Interviewer: What is the target, and where does the binder sit?

Designer: It is VapC, a bacterial ribonuclease. An 82-residue minibinder lies against a mostly helical patch of its surface. All structures and outcomes here are computed predictions, not laboratory measurements.

Interviewer: The target sequence is: MPMLNLDTHILIFAVSGALRPAERRLLAKDRWSISAIVLWEIAKLARLGRIEFDLDDRDVARVLNRVHVWPIDLDVARTSVHLDFEGDPADGIIAATSIVHGVPLVTRDRTIRRSKIVPLATAAAD

The starting binder is: SLRFNFEEGDGETRFLQAFVVFFEALQRAMEEARRRDPSVDLRQVVADFEREHGPEIARLMGEDHYRDFIRMANMLAAIQQQ

Folding the sequences together gives this model.
């Protein structure tokens, strides 16, 4: 079964029911994965009061039961500083994870989507 | 996109190095604990990991990033418990 890598926003939308129809169709077919940095970002956003992310919530639990978590190792870290776009460091680590592991990234970020080296998930294969 | 603050060069390098080292150590600790006892409470494994490594992680990352790391570790434990 093919695997998709999700950025932080896409995971949050999956939990909150805010995925677009095309994203929902794409994500319904494949296994889900995230970088460990996504969990760290969620923890930070929750600490800052920017989101609510409760592990006891049934919708959160359902989403988390589906995800594989990629480590941040030296290969990912090195790849993250050689990307063909500029963005915040978490975006770089997430994109580098897709490159290192050959897993297409699901993202709305237009800067990342213009990359020539990041594998991107597309709905066009319908 | 959500953001990290990597504005300091030395701070960014230290954060990434610490994250890599301690994330790998955490994963290994959870894997070893599951191998010895498949029903182990991974939240307890995280608590033990924090007791052993917490001061060093906090020193290398700073207190706020350390708190975020530990909360991430508990999320990971919940994911892998299933």
């Amino acid at each position: 079964m093919p695997m998709l890598n999700l950025d932080t926003h896409i995971l949050i939308f999956a939990v909150s029911g805010a995925l677009r129809p095309a994203e929902r169709r794409l994500l319904a077919k494949d296994r889900w994965s995230i970088s460990a940095i996504v969990l760290w970002e969620i923890a930070k956003l929750a600490r800052l009061g920017r989101i609510e992310f409760d592990l006891d919530d049934r919708d959160v639990a359902r989403v988390l039961n589906r995800v594989h978590v990629w480590p941040i190792d030296l290969d990912v870290a090195r790849t993250s500083v050689h990307l063909d776009f500029e963005g915040d460091p978490a975006d770089g680590i997430i994109a580098a994870t897709s490159i290192v592991h050959g897993v297409p990234l699901v993202t709305r970020d237009r800067t990342i989507r213009r990359s020539k080296i990041v594998p991107l998930a597309t709905a066009a294969a319908d | 996109s959500l953001r990290f603050n990597f504005e300091e060069g030395d701070g960014e390098t230290r954060f990434l190095q610490a994250f890599v080292v301690f994330f790998e150590a955490l994963q290994r600790a959870m894997e070893e604990a599951r191998r010895r006892d498949p029903s182990v409470d991974l939240r307890q494994v995280v608590a033990d990991f924090e007791r052993e490594h917490g001061p060093e992680i906090a020193r290398l990352m700073g207190e706020d990033h350390y708190r975020d790391f530990i909360r991430m570790a508990n999320m990971l434990a919940a994911i892998q418990q299933q």

Is binding preserved, improved or reduced following the binder edit R3K?

Designer: Preserved, by prediction. This loop arginine only grazes target D88, and lysine, though also positive, finds no lasting partner. The starting design remains the running best.

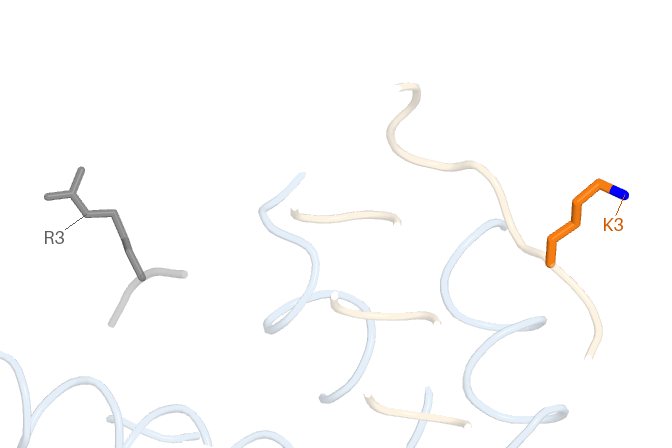
R3K, with the old side chain gray and the new one orange; target residues, blue in close-ups, are too distant to appear here. Dashes in these pictures mark polar contacts in a single prediction; some don't hold up in repeat predictions, and the text doesn't count them.

Interviewer: Does R71A damage the interface?

Designer: No, it is predicted to benefit binding, and it joins the running best. In binder helix 3, arginine rests against target A43, which alanine hardly reaches. That alone doesn't explain a gain, but removing a bulky positive side chain near target R47 may ease crowding or repulsion.

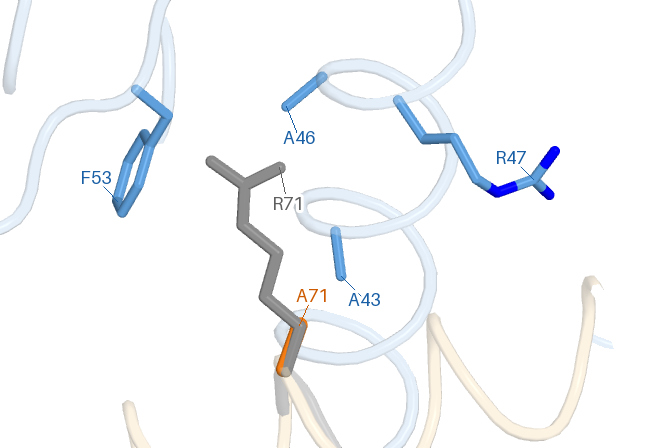
R71A beside target A43, A46, R47 and F53.

Interviewer: Compared with the running best, does the Q82I design bind better?

Designer: No, predicted binding is on a par. Polar or hydrophobic, the binder's last residue only brushes target N65. Glutamine stays.

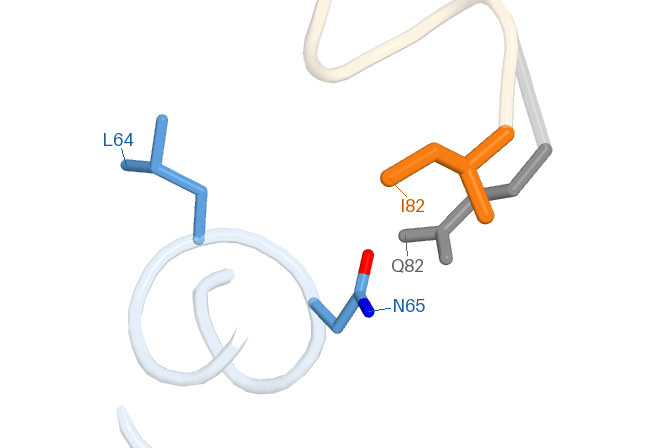
Q82I near target L64 and N65.

Interviewer: What happens to binding after D64W?

Designer: It is predicted to fall, so the edit is dropped. The helix 3 aspartate forms a salt bridge with target R47. Tryptophan still touches that arginine but cannot pair with its charge, which probably explains the decline. Binder D68 also loses contact with target A43.

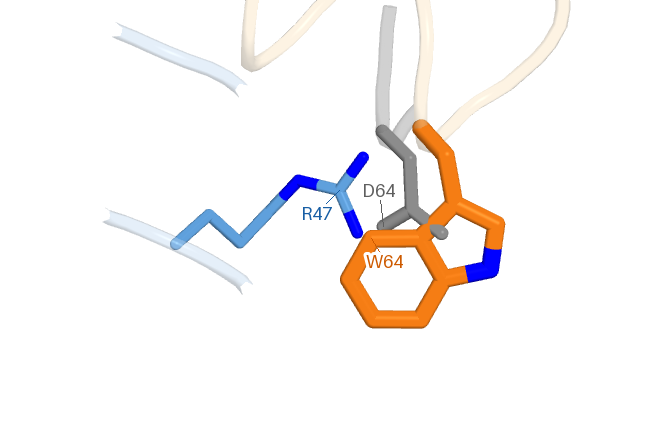
D64W with target R47.

Interviewer: Does L16E harm the interface?

Designer: Yes, modelled binding suffers. In binder helix 1, leucine nestles against target I93. Glutamate gives that up and only skims target P89, while binder E12 loses its contact with that proline. Binder D68 gains contact with target R47, but a charge seems poorly suited to the nonpolar surface at position 16. Leucine stays.

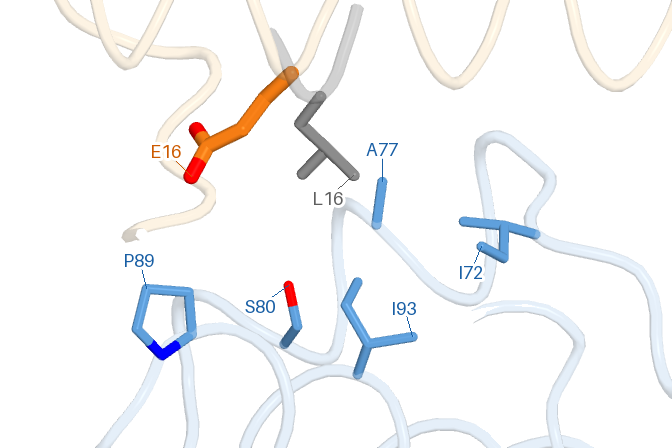
L16E among target I72, A77, S80, P89 and I93.

Interviewer: Does D64E improve on the running best?

Designer: No, computed binding is about level, and aspartate stays. Glutamate is one carbon longer but keeps both the packing and the salt bridge with target R47. Taken with D64W, this suggests that charge matters more here than exact reach.

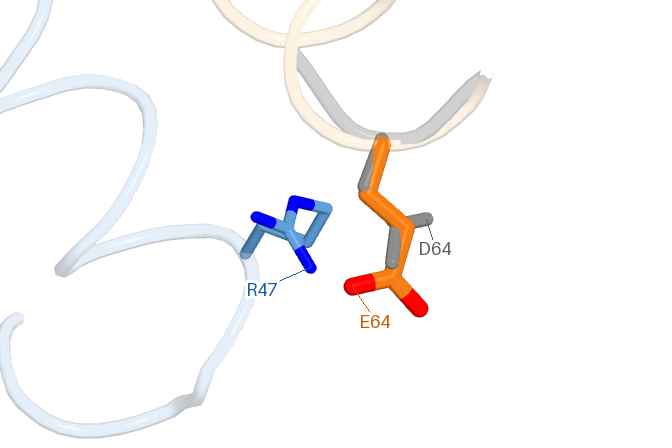
D64E with target R47.

Interviewer: Is binding preserved, improved or reduced with F4A?

Designer: Preserved, the predictions say. In the running best this loop phenylalanine has no consistent target contact, and alanine makes none either. The edit is not carried forward.

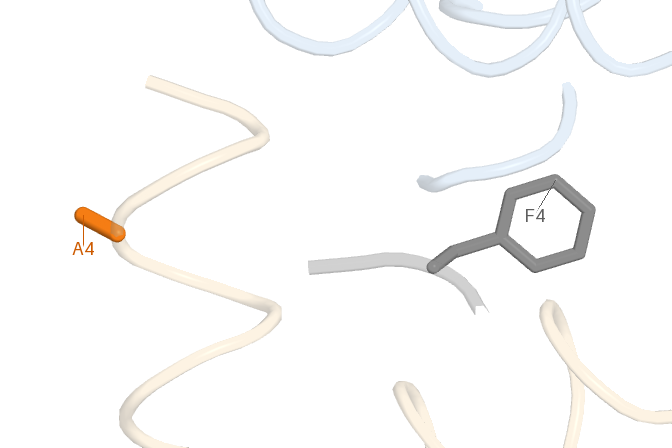
F4A, with no target residue near enough to draw.

Interviewer: Can you tell me whether M75D damages the interface?

Designer: Yes, predicted binding suffers badly. From helix 3, methionine fits against target L39, I42, A43, F53 and L55. Aspartate reaches only L55, and binder R67 now lies near the likewise positive target R47. The likely cost is lost packing, plus a charge stranded on a hydrophobic patch. Methionine stays.

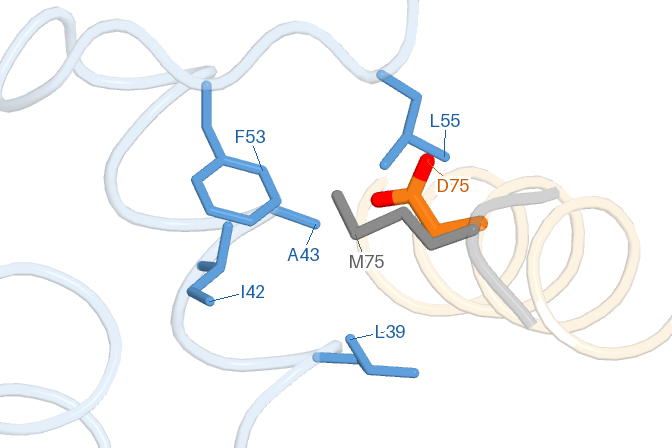
M75D among target L39, I42, A43, F53 and L55.

Interviewer: Does the D68R design bind better than the running best?

Designer: No, predicted binding declines sharply, so aspartate stays. This helix 3 residue lies against target W40, A43 and K44 and forms a salt bridge with target R47. With arginine, the binder cannot be placed reliably, so its new contacts are unknown. Repulsion from the target's lysine and arginine is a plausible cause.

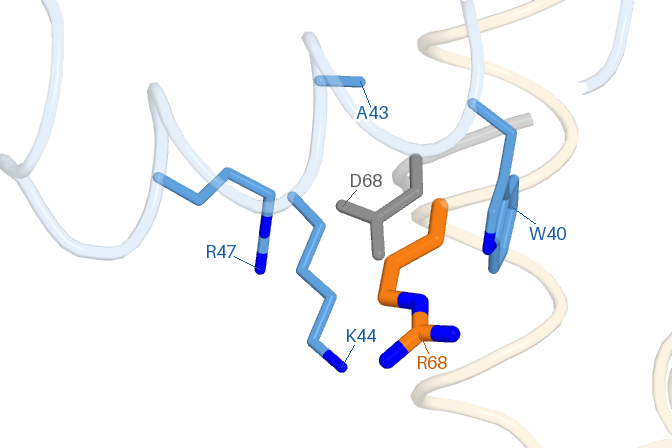
D68R with target W40, A43, K44 and R47.

Interviewer: How does binding fare following E12S?

Designer: It is expected to hold. Serine loses the helix 1 glutamate's contact with target P89, and binder R67 comes close to target R47, yet neither change seems to matter much. The running best is unchanged.

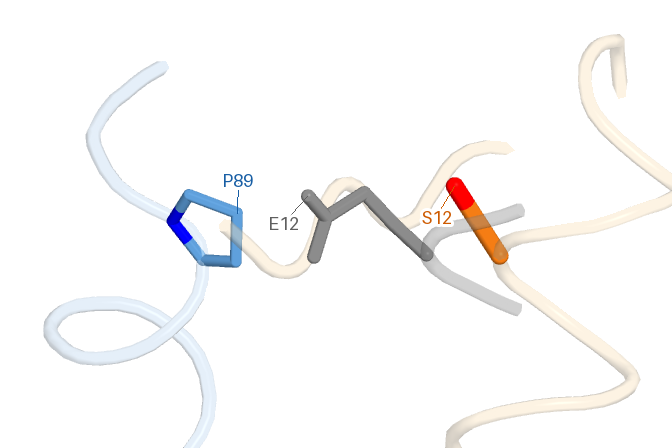
E12S near target P89.

Interviewer: Does H65E damage the interface?

Designer: No, binding is predicted to benefit, and the edit is kept alongside R71A. Both histidine and glutamate lean on target W40 from helix 3. Elsewhere, binder L16 gains contact with target A77, while binder R67 approaches the like charge of target R47. An acid may suit the positive surroundings created by target K44 and R47, although E65 shows no salt bridge.

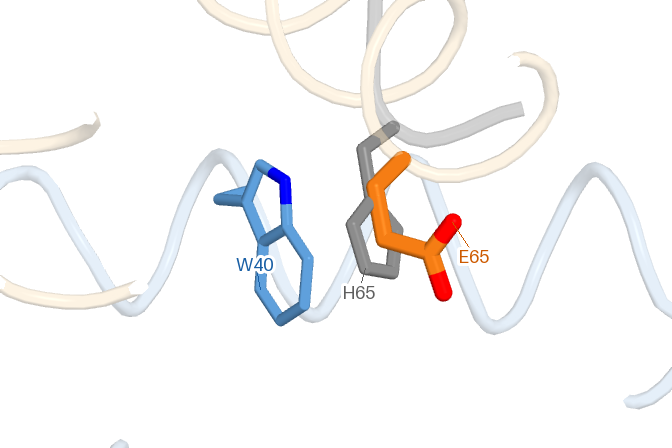
H65E beside target W40.

Interviewer: Against this running best, does F19N improve binding?

Designer: No, computed binding declines. The helix 1 phenylalanine spans target I37, W40 and I72, whereas the smaller, polar asparagine keeps only W40. Binder F4, E12 and F15 also lose their respective contacts with target L74, P89 and W40. Binder M61 and F69 now meet that tryptophan, apparently without making up for the missing ring. Phenylalanine stays.

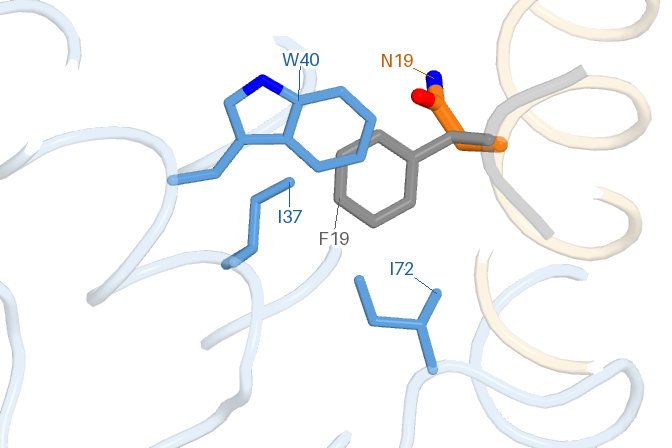
F19N with target I37, W40 and I72.

Interviewer: Is binding preserved, improved or reduced following F23K?

Designer: Greatly reduced, by prediction, so the edit is dropped. This helix 1 ring covers target A36, P71 and I72, and lysine retains only A36. Binder V20 trades target D73 for I72, binder M75 gains target F53, and binder L16 loses target A77. A flexible, charged chain is probably a poor substitute for a broad nonpolar face.

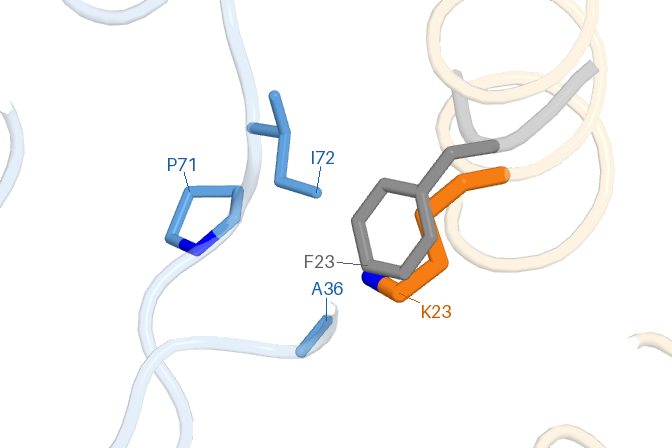
F23K with target A36, P71 and I72.

Interviewer: Does F4Y hurt the interface?

Designer: No, modelled binding holds. In the current running best, this loop phenylalanine touches target L74, and tyrosine does the same. Its hydroxyl adds no evident advantage, so phenylalanine stays.

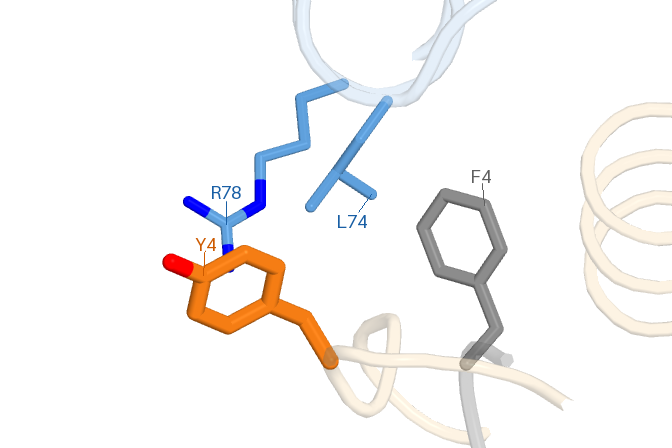
F4Y near target L74 and R78.

Interviewer: Does the E65K design bind better than the running best?

Designer: No, predicted binding declines, and glutamate stays. Lysine still rests on target W40 and even adds a backbone hydrogen bond to it, but binder F4 and L16 lose target L74 and A77, respectively. Glutamate ranks above both histidine and lysine, which fits a preference for negative charge here.

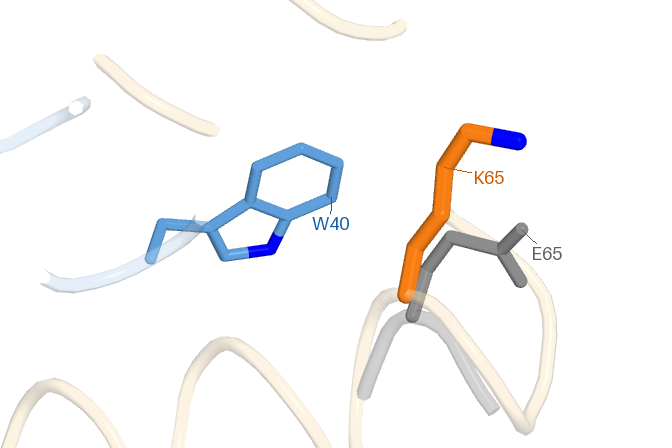
E65K beside target W40.

Interviewer: What becomes of binding with F69Y?

Designer: It is predicted to stay about the same. Either ring at this helix 3 position makes only glancing contact with target W40, and the edit is not kept.

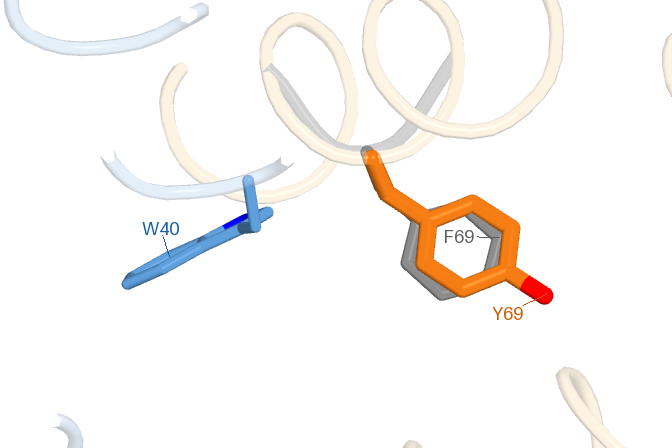
F69Y near target W40.

Interviewer: Which design is best overall?

Designer: R71A/H65E. Its predicted binding is far better than the starting design's, and its interface is modelled with confidence. Its sequence is: SLRFNFEEGDGETRFLQAFVVFFEALQRAMEEARRRDPSVDLRQVVADFEREHGPEIARLMGEDEYRDFIAMANMLAAIQQQ

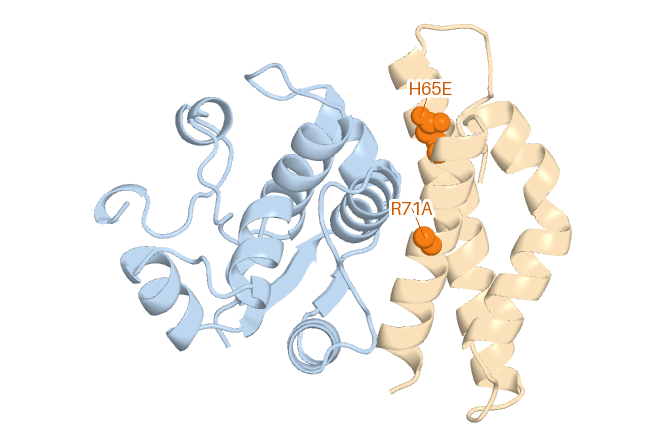
The whole final complex, with the target pale blue, the binder pale orange and the R71A/H65E side chains as orange spheres.

Interviewer: What does this target want from a binder?

Designer: The predictions favor two helices presenting a hydrophobic face with acids beside it. On binder helix 1, that means a nonpolar L16 against target A77 and I93, and aromatic F19 and F23 over the surface around target I72. On helix 3, it means a long nonpolar M75 against target L39, I42, A43 and L55. Binder F15, M72, L76 and I79 extend the packing, though no edit tests them.

Near target W40, K44 and R47, the predictions favor aspartate or glutamate at binder position 64, glutamate at 65, aspartate at 68, and a small alanine over arginine at 71. The edits at binder positions 3, 4, 12, 69 and 82 make little difference. What the predictions disfavor is putting polar or charged side chains into the hydrophobic face, giving up a salt bridge to target R47, or pointing positive charge at that already positive stretch of the target.